# Reading the interface between a minibinder and an HPt domain

A phenylalanine stands out from a helix of the target, an HPt domain-containing protein from Flavobacteriia. Its ring belongs to a nonpolar patch of leucine, methionine and proline, bordered largely by acidic residues. An 86-residue helical minibinder is modelled against this surface.

Target sequence: MSKAYDLSKVRELSDDDADFIKAMVETFIEEIPMDLEQLAMAVVNDDRGLVHEYAHKIKPTVDMFGLSCLYDVLVLEAWGKSEDEMEINEHFMRVQEELQKAVDQLKEDF

Starting binder sequence: SAVERMRELLAEVARHASPGVPPSGRRRAIRNGLRVFRFMVEEHDFDPGAAARFVLKVFFRAVGLEPDEDAVQEGVEAVEAAAADD

The two are predicted to dock like this:
């Protein structure tokens, strides 16, 4: 089974402290579903300011937890600050899928 | 600096840590929290406010507390102000 997350950065930053790693994982599990819901609503509402805000908000944790969708988060963030007419639905769908997989797998593993 | 303000905030939260978290655990959590903060801000030019929010929520949990959203937001604003002076 392929992991949607990679804790290598988390372990390095926490000096492999199990209690601190658990706190980081618990924070991810609690916060990401709420942030993802807000980002989804911003995308549906075509609200560029909120797309930027929520993509920006989740970016550090997407990077730190080693998710493969970091590029898609960067695209959403930049699009939210621009007037580009590009379609972003596929980028958002990948972000949603990978974040949900990571949350589910972290709940199973921790 | 933003880093020094972050340290002050973590020390403040640590004063209220759960009794089950000894002083050595509080010190480790402060050290680890600052490493995460520096990684996000200094190595990757991440927004100091966003970094502070994540680190504070993690830190509350690491010292046996539930994250206090008002305290987290106050800390974020303090770090943003300190970062503007950097």
């Amino acid at each position: 089974m392929s992991k949607a997350y990679d804790l290598s950065k988390v372990r390095e930053l926490s000096d492999d402290d199990a209690d601190f790693i658990k706190a980081m994982v618990e924070t991810f599990i609690e916060e990401i579903p709420m942030d993802l819901e807000q980002l989804a609503m911003a995308v549906v509402n075509d609200d560029r300011g909120l797309v930027h805000e929520y993509a920006h908000k989740i970016k550090p944790t997407v990077d730190m937890f080693g998710l493969s969708c970091l590029y898609d988060v960067l695209v959403l963030e930049a699009w939210g600050k621009s007037e580009d007419e590009m379609e972003i639905n596929e980028h958002f769908m990948r972000v949603q899928e990978e974040l949900q997989k990571a949350v589910d797998q972290l709940k199973e593993d921790f | 600096s933003a880093v020094e303000r972050m340290r002050e905030l973590l020390a403040e939260v640590a004063r209220h840590a759960s009794p089950g978290v000894p002083p050595s655990g509080r010190r480790r959590a402060i050290r680890n929290g600052l490493r995460v903060f520096r990684f996000m801000v200094e190595e990757h030019d991440f927004d100091p406010g966003a970094a502070a929010r994540f680190v504070l929520k993690v830190f509350f949990r690491a010292v046996g507390l539930e994250p206090d959203e008002d305290a987290v937001q106050e800390g974020v604003e303090a770090v943003e102000a300190a970062a503007a002076d950097d």

All structures and binding outcomes here are computed rather than measured, so they may be mistaken. Each round makes substitutions in the incumbent, the best binder so far, and compares the variant with it.

## Round 1: A62V

Problem: Binder Ala62, in helix 3, rests against target Phe20. Which binds more strongly, the A62V variant or the starting design?

Solution: Neither; they are predicted to be equivalent, and the starting design remains the incumbent. Valine meets the same ring. Binder Phe39 gains target Met64 while binder Ala29 loses Phe20, so the extra bulk may merely redistribute the packing.

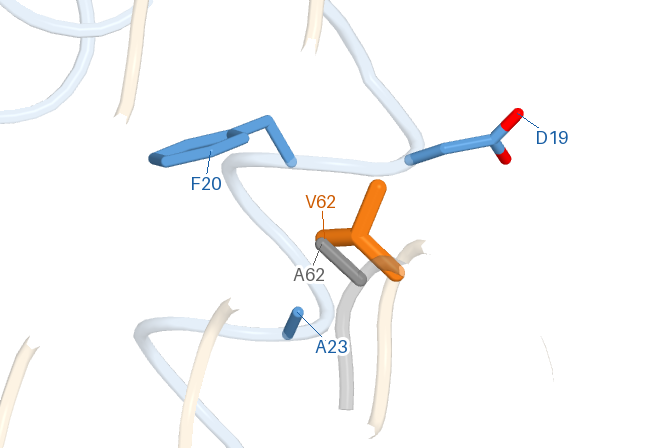
A62V is shown with the old side chain in gray, the new one in orange, and target Asp19, Phe20 and Ala23 in blue. Here and below, any dashes link polar atoms that lie close in one sampled model; only those that persist from model to model count as bonds in the text.

## Round 2: R35L

Problem: Binder Arg35, in helix 2, hydrogen-bonds to the backbone of target Glu12 and lies against Leu13. Is R35L worth synthesizing for tighter binding?

Solution: Probably not; predicted binding is unchanged, and the incumbent stays. Leucine keeps the nonpolar contact with Leu13 but cannot make the hydrogen bond, which suggests that this bond contributes little.

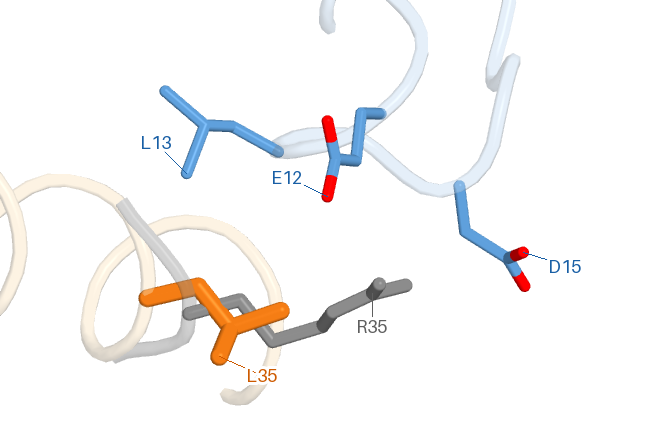
R35L is shown beside target Glu12, Leu13 and Asp15.

## Round 3: K57F

Problem: Binder Lys57, in helix 3, forms a salt bridge with target Glu31. Would K57F make the complex more or less stable?

Solution: About equally stable in the model, so lysine stays. Phenylalanine gives up the bridge and only grazes target Thr27. Binder Glu69 also no longer sits close to Glu31, and relief of that repulsion may offset the loss.

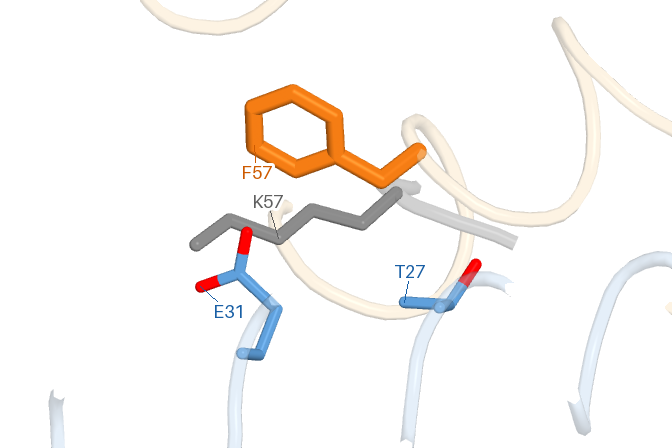
K57F appears with target Thr27 and Glu31.

## Round 4: R31K and A50D

Problem: Binder Arg31, in helix 2, has no lasting target contact, and Ala50, in helix 3, just brushes target His56. Does binding get better or worse with R31K and A50D?

Solution: Better, the prediction says, and this variant becomes the incumbent. Lys31 forms a salt bridge with target Asp15, while Asp50 still only brushes His56. Binder Phe39 gains target Met64, though binder Asp47 and Phe54 lose target His56 and Phe65, respectively. Pairing a positive charge with the acidic loop is a plausible benefit, but neither substitution is tested alone.

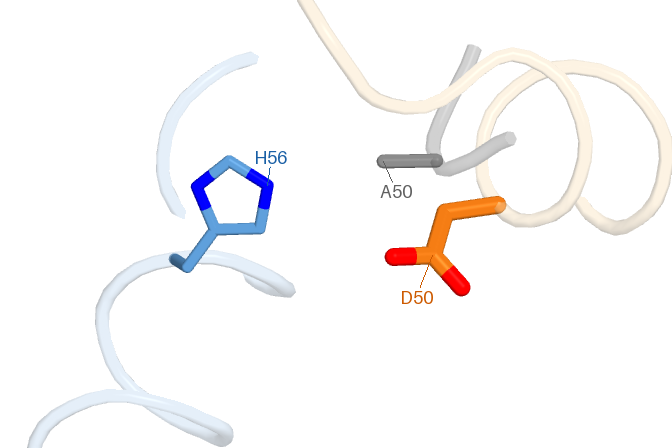
A50D is shown next to target His56.

## Round 5: G20D

Problem: Binder Gly20 lies in a loop, with no regular partner on the target. How does G20D rank against the incumbent?

Solution: The two look equivalent in computed binding, so glycine is retained. Aspartate does not engage the target either, and its charge is presumably too distant to matter.

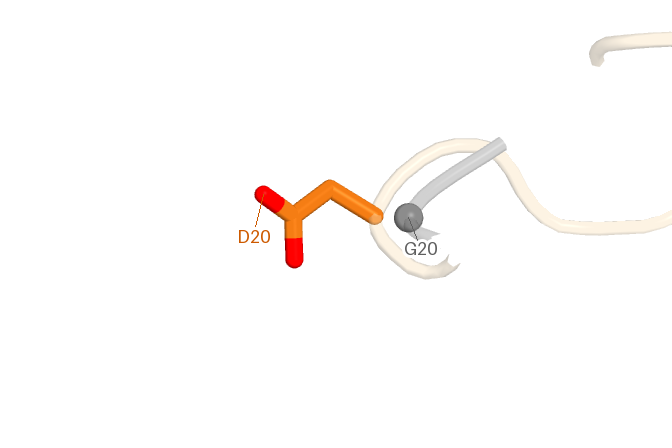
G20D is shown with no target residue near enough to draw.

## Round 6: R35I and R61N

Problem: Binder Arg35 now touches target Leu13 and hydrogen-bonds to its backbone. Binder Arg61, in helix 3, stretches across target Ala23, Glu26 and Thr27, with a hydrogen bond to Thr27 and a salt bridge to Glu30. Is the R35I and R61N variant worth making?

Solution: No, it is predicted to bind far worse and is set aside. Ile35 still touches Leu13, without the hydrogen bond. Asn61 reaches only Ala23, and binder Met40 loses target Met64. Since leucine is tolerated at position 35, R61N is the likelier cause: a short, neutral amide cannot match arginine's reach or charge along this acidic helix.

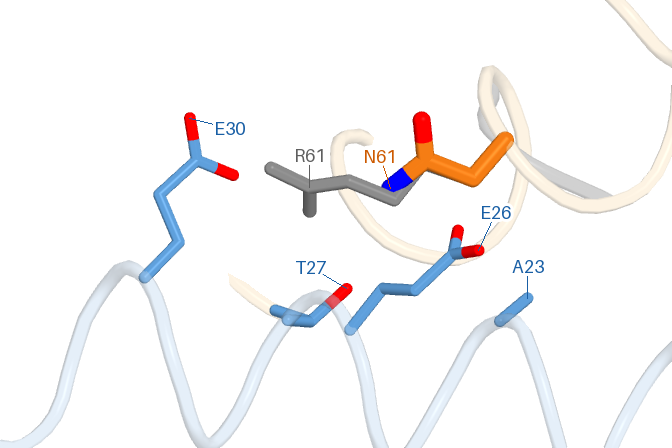
R61N appears with target Ala23, Glu26, Thr27 and Glu30.

## Round 7: R35W and V58N

Problem: Binder Arg35 engages target Leu13, while binder Val58, in helix 3, nestles among target Phe20, Ala23, Met24 and Thr27. With R35W and V58N, would the complex be more or less stable?

Solution: Far less stable, by prediction, so the incumbent holds. Trp35 hardly meets Leu13, and Asn58 keeps only a faint contact with Thr27. Binder Ala29, Val36 and Met40 lose nonpolar contacts too. A polar amide probably suits valine's greasy site poorly, although the bulky tryptophan may share the blame.

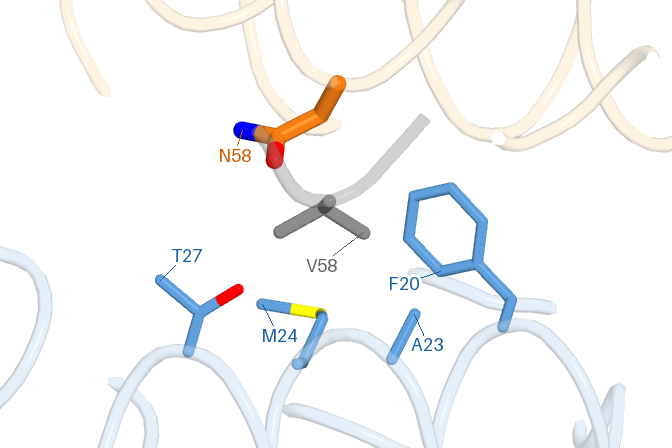
V58N is shown among target Phe20, Ala23, Met24 and Thr27.

## Round 8: A29L and D50L

Problem: Binder Ala29, in helix 2, touches target Phe20, and binder Asp50 skims target His56. With A29L and D50L in place, does the hold on the target weaken or tighten?

Solution: Most likely neither, according to the model, and both are dropped. Leu29 stays on Phe20, Leu50 leans on target Lys57, and binder Val36 also reaches Phe20. The added nonpolar surface may be too exposed to help.

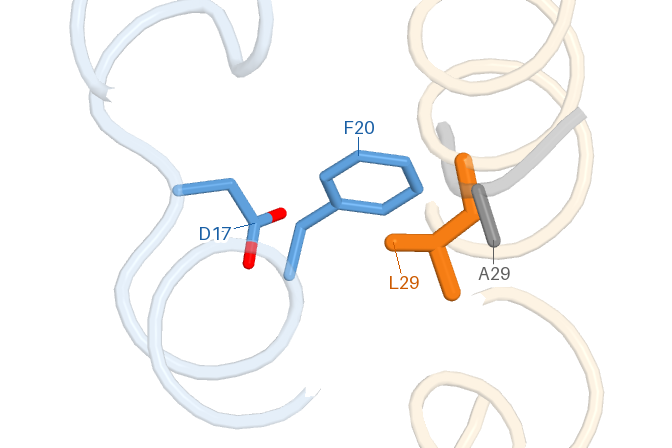
A29L is drawn beside target Asp17 and Phe20.

## Round 9: H44T

Problem: Binder His44, at the end of helix 2, touches and hydrogen-bonds to target Asp63. Which binds more strongly, H44T or the incumbent?

Solution: Neither is predicted to lead, so histidine stays. The shorter threonine scarcely reaches Asp63, while binder Asn32 gains a hydrogen bond to target Asp17. Either these changes cancel or the original bond is worth little.

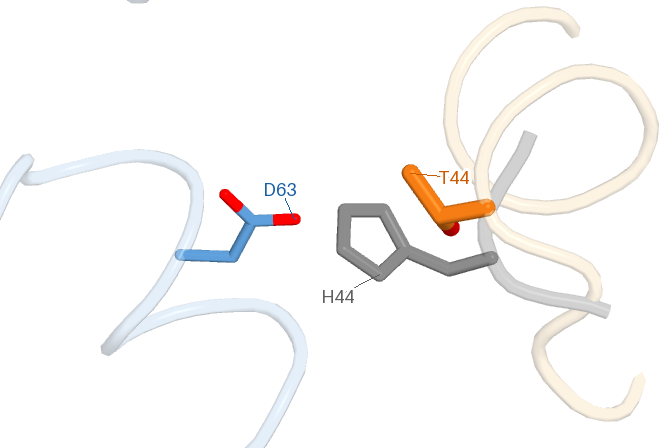
H44T is shown with target Asp63.

## Round 10: V36L and A62V

Problem: Binder Val36, in helix 2, sits against target Leu13, Met24 and Met64, and binder Ala62 against target Phe20. Does a variant with V36L and A62V merit synthesis?

Solution: No, it is expected to bind worse, and the incumbent stays. Leu36 trades Leu13 for Phe20, Val62 adds target Asp19, and binder Ala29 loses Phe20. A62V alone is neutral in the starting design, so leucine's shape may fit poorly, or the two larger side chains may together crowd Phe20.

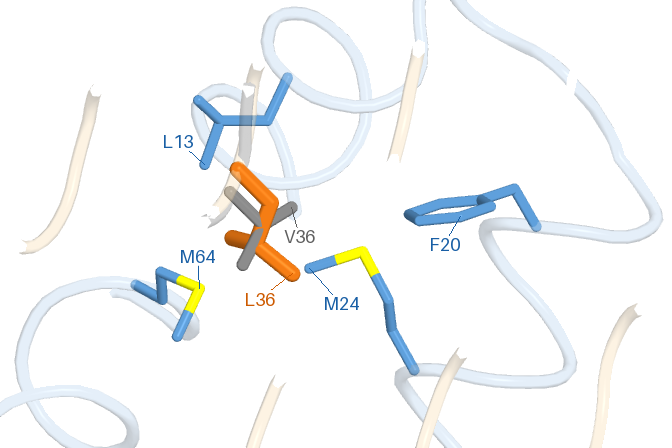
V36L appears among target Leu13, Phe20, Met24 and Met64.

## Round 11: A29W and R35V

Problem: Binder Ala29 contacts target Phe20, and binder Arg35 contacts the side chain and backbone of target Leu13. Would A29W and R35V raise or lower the stability of the complex?

Solution: Computed stability is about equal, and neither is kept. Trp29 spreads over target Asp17, Asp19 and Phe20 and hydrogen-bonds to Asp17. Val35 keeps the Leu13 packing without the backbone bond. Position 29 seems to have room for bulk without clearly rewarding it.

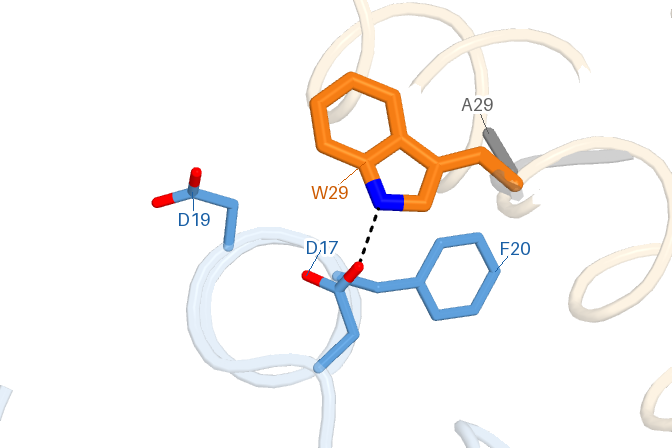
A29W is shown with target Asp17, Asp19 and Phe20.

## Round 12: L34D and K57R

Problem: Binder Leu34, in helix 2, makes no sustained target contact, while binder Lys57 pairs with target Glu31. Is binding better or worse with L34D and K57R?

Solution: Most likely worse, by prediction, so both are discarded. Arg57 preserves the salt bridge, and Asp34 stays off the target. However, binder Phe39 loses target Met64, and binder His44 loses its bond to target Asp63. The substituted residues' own contacts do not explain the result; aspartate, a poor helix former, may unsettle helix 2.

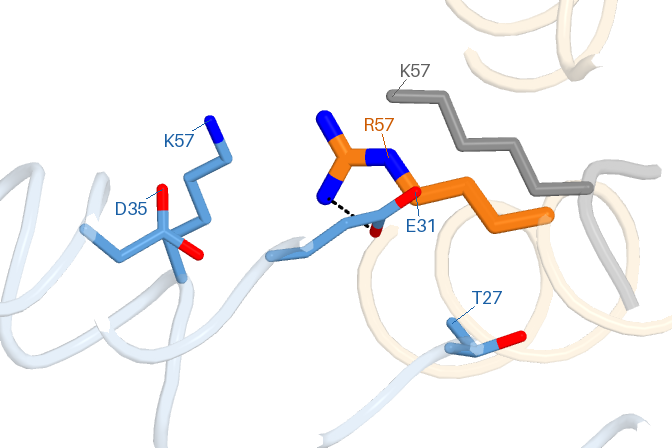
Binder K57R is drawn with target Thr27, Glu31, Asp35 and Lys57.

## Round 13: F46L

Problem: Binder Phe46, in the loop between helices 2 and 3, lies against target His56, Lys57 and Pro60. Ranked against the incumbent, does F46L bind more or less strongly?

Solution: The variant is predicted to bind far more strongly and becomes the incumbent. Leu46 keeps Lys57 and Pro60, while the backbone of binder Asp45 now hydrogen-bonds to His56. Binder Phe39 gains Pro60 and binder His44 gains target Lys59, although binder Phe54 loses target Met64. The smaller side chain probably lets the loop and the adjoining helix settle closer to the target.

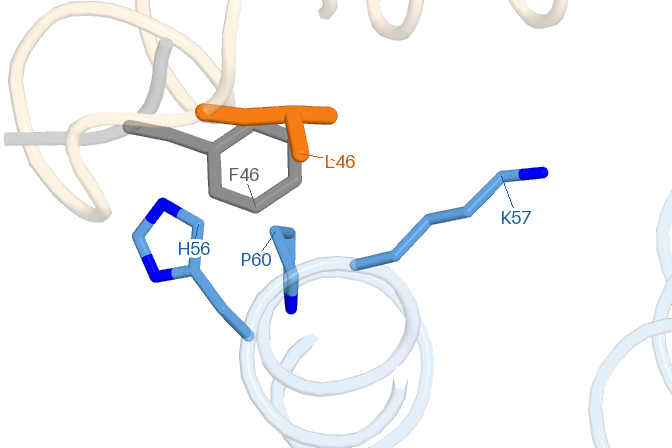
F46L appears beside target His56, Lys57 and Pro60.

## Round 14: N32Y

Problem: Binder Asn32, in helix 2, touches target Ser14 and Phe20 and hydrogen-bonds to the Ser14 backbone. If tighter binding is the goal, is N32Y worth making?

Solution: Probably not; modelled binding is unchanged, so asparagine stays. Tyrosine extends to target Asp15 and Asp17, and binder Val36 gains target Leu13 and Met64. The Ser14 bond disappears, as does binder Arg35's bond to target Glu12, so broader packing may just balance lost hydrogen bonding.

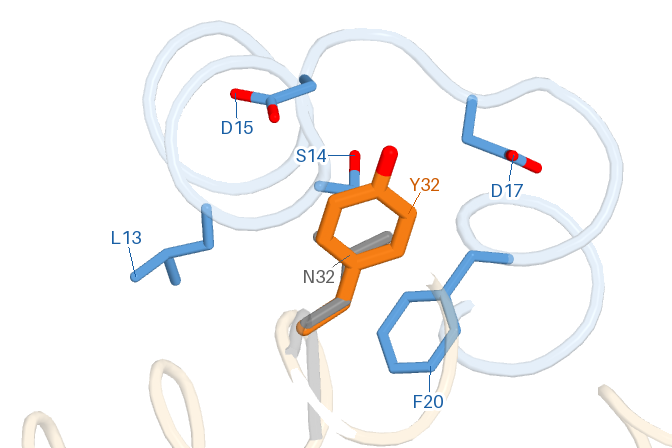
N32Y is shown with target Ser14, Asp15, Asp17 and Phe20.

## Round 15: N32K and L46F

Problem: Binder Asn32 engages target Ser14 and Phe20, and binder Leu46 rests on target Lys57 and Pro60. Would N32K and L46F leave the complex more or less stable?

Solution: Much less stable in the prediction, and the incumbent stands. Lys32 loses the Ser14 hydrogen bond and forms a salt bridge with target Asp17, but binder Arg28 loses its own bridge there. Phe46 keeps leucine's partners, yet binder Phe39 comes off Pro60. Undoing F46L could explain much of the drop, which leaves the effect of N32K uncertain.

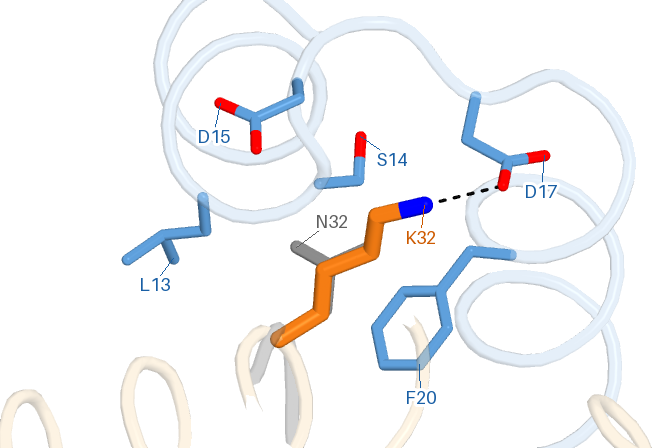
N32K is drawn near target Ser14, Asp15, Asp17 and Phe20.

## Round 16: G33M and F39V

Problem: In binder helix 2, Gly33 grazes target Phe20, and Phe39 spans target Leu13, Pro60, Asp63 and Met64. Does binding improve or worsen with G33M and F39V?

Solution: It is predicted to worsen, so neither is carried forward. Met33 settles against Phe20, but binder Ala29 and Val58 lose that ring, and Val39 retains only a light touch on Leu13. Valine is probably too small to cover the same surface as phenylalanine, though methionine may also displace its neighbours.

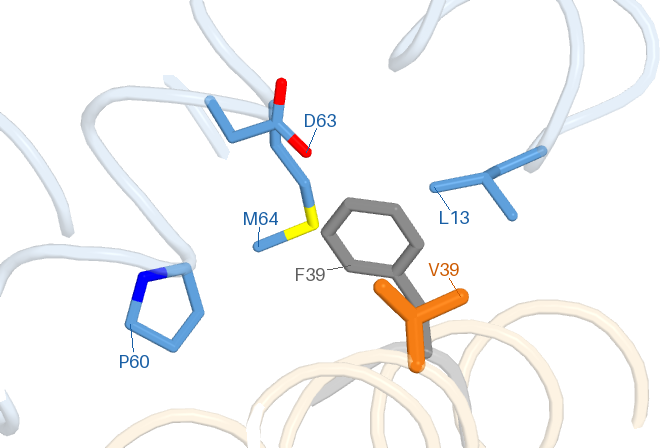
F39V appears with target Leu13, Pro60, Asp63 and Met64.

## Round 17: V36I

Problem: In the incumbent, binder Val36 contacts target Met24. Which holds the target more tightly, V36I or the incumbent?

Solution: The predictions look equivalent, and valine remains. Isoleucine keeps Met24 and adds target Phe20. Unlike leucine, it shares valine's branching next to the backbone, which may explain why it is tolerated.

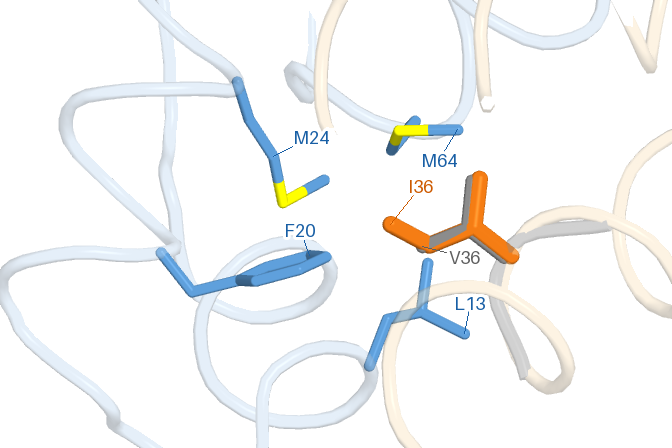
V36I is shown among target Leu13, Phe20, Met24 and Met64.

## Round 18: V13I and N32Y

Problem: Binder Val13, in helix 1, has no consistent target contact, while binder Asn32 meets target Ser14 and Phe20. Is V13I with N32Y worth synthesizing?

Solution: Probably not; expected binding is about the same, and the incumbent stays. Tyr32 repeats its exchange of hydrogen bonding for packing from round 14. Ile13 remains outside the interface and apparently adds nothing.

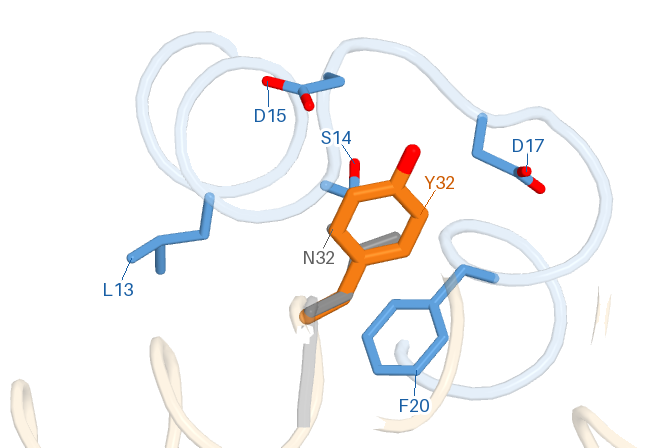
N32Y appears beside target Leu13, Ser14, Asp15, Asp17 and Phe20.

## Round 19: R35N and D50E

Problem: Binder Arg35 lies on target Leu13 and hydrogen-bonds to the backbones of Glu12 and Leu13. Binder Asp50 touches target Lys57. Would the complex be more or less stable with R35N and D50E?

Solution: About equally stable, as computed, so neither is adopted. Asn35 keeps only the Leu13 backbone bond, Glu50 forms a salt bridge with target Lys57, and binder Val36 gains target Met64. Gains and losses may cancel, or competition from water may make these polar contacts worth little.

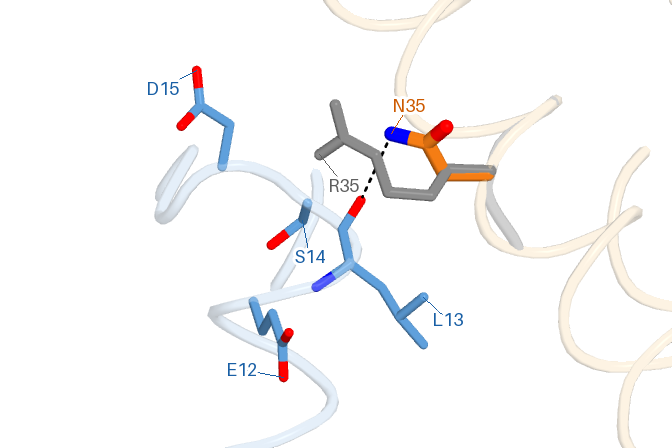
R35N is drawn with target Glu12, Leu13, Ser14 and Asp15.

## The best design

The incumbent from round 13 ranks highest. It carries R31K, A50D and F46L and is predicted to bind far better than the starting design, with a confidently modelled interface.

Final binder sequence: SAVERMRELLAEVARHASPGVPPSGRRRAIKNGLRVFRFMVEEHDLDPGDAARFVLKVFFRAVGLEPDEDAVQEGVEAVEAAAADD

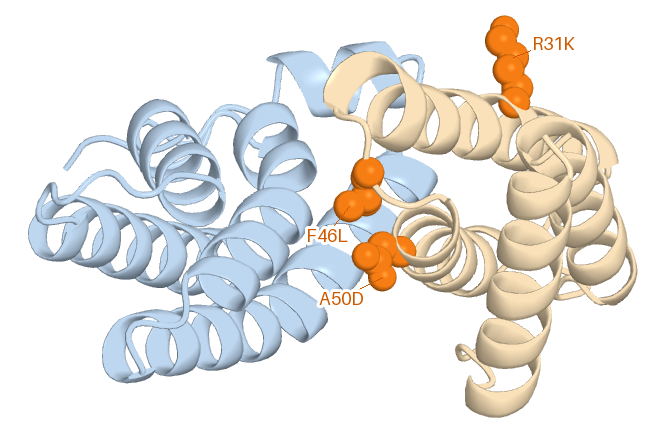
The whole final complex shows the target in pale blue and the binder in pale orange, with side chains that differ from the start as orange spheres.

## What this target wants from a binder

The predictions favor a closely fitted nonpolar centre. Binder Val58 sits among target Phe20, Ala23, Met24 and Thr27, valine or isoleucine at position 36 meets target Met24, and the ring of binder Phe39 reaches from target Leu13 to Pro60 and Met64. The clearest preference is at binder position 46, where leucine suits target Lys57 and Pro60 far better than phenylalanine does. Alanine suffices at positions 29 and 62.

Around that centre, the favored design sets positive side chains against the acidic border, with binder Arg28 at target Asp17 and binder Arg61 at target Glu30. R31K and A50D are predicted to help as a pair. Binder positions 32, 35, 44, 50 and 57 each accept some change without benefit.

The predictions argue against a polar residue at binder position 58, a short one at 39 or 61, aspartate at 34, and leucine at 36 alongside valine at 62. Each of these cautions is inferred from paired substitutions, so they are less certain than the case against phenylalanine at position 46.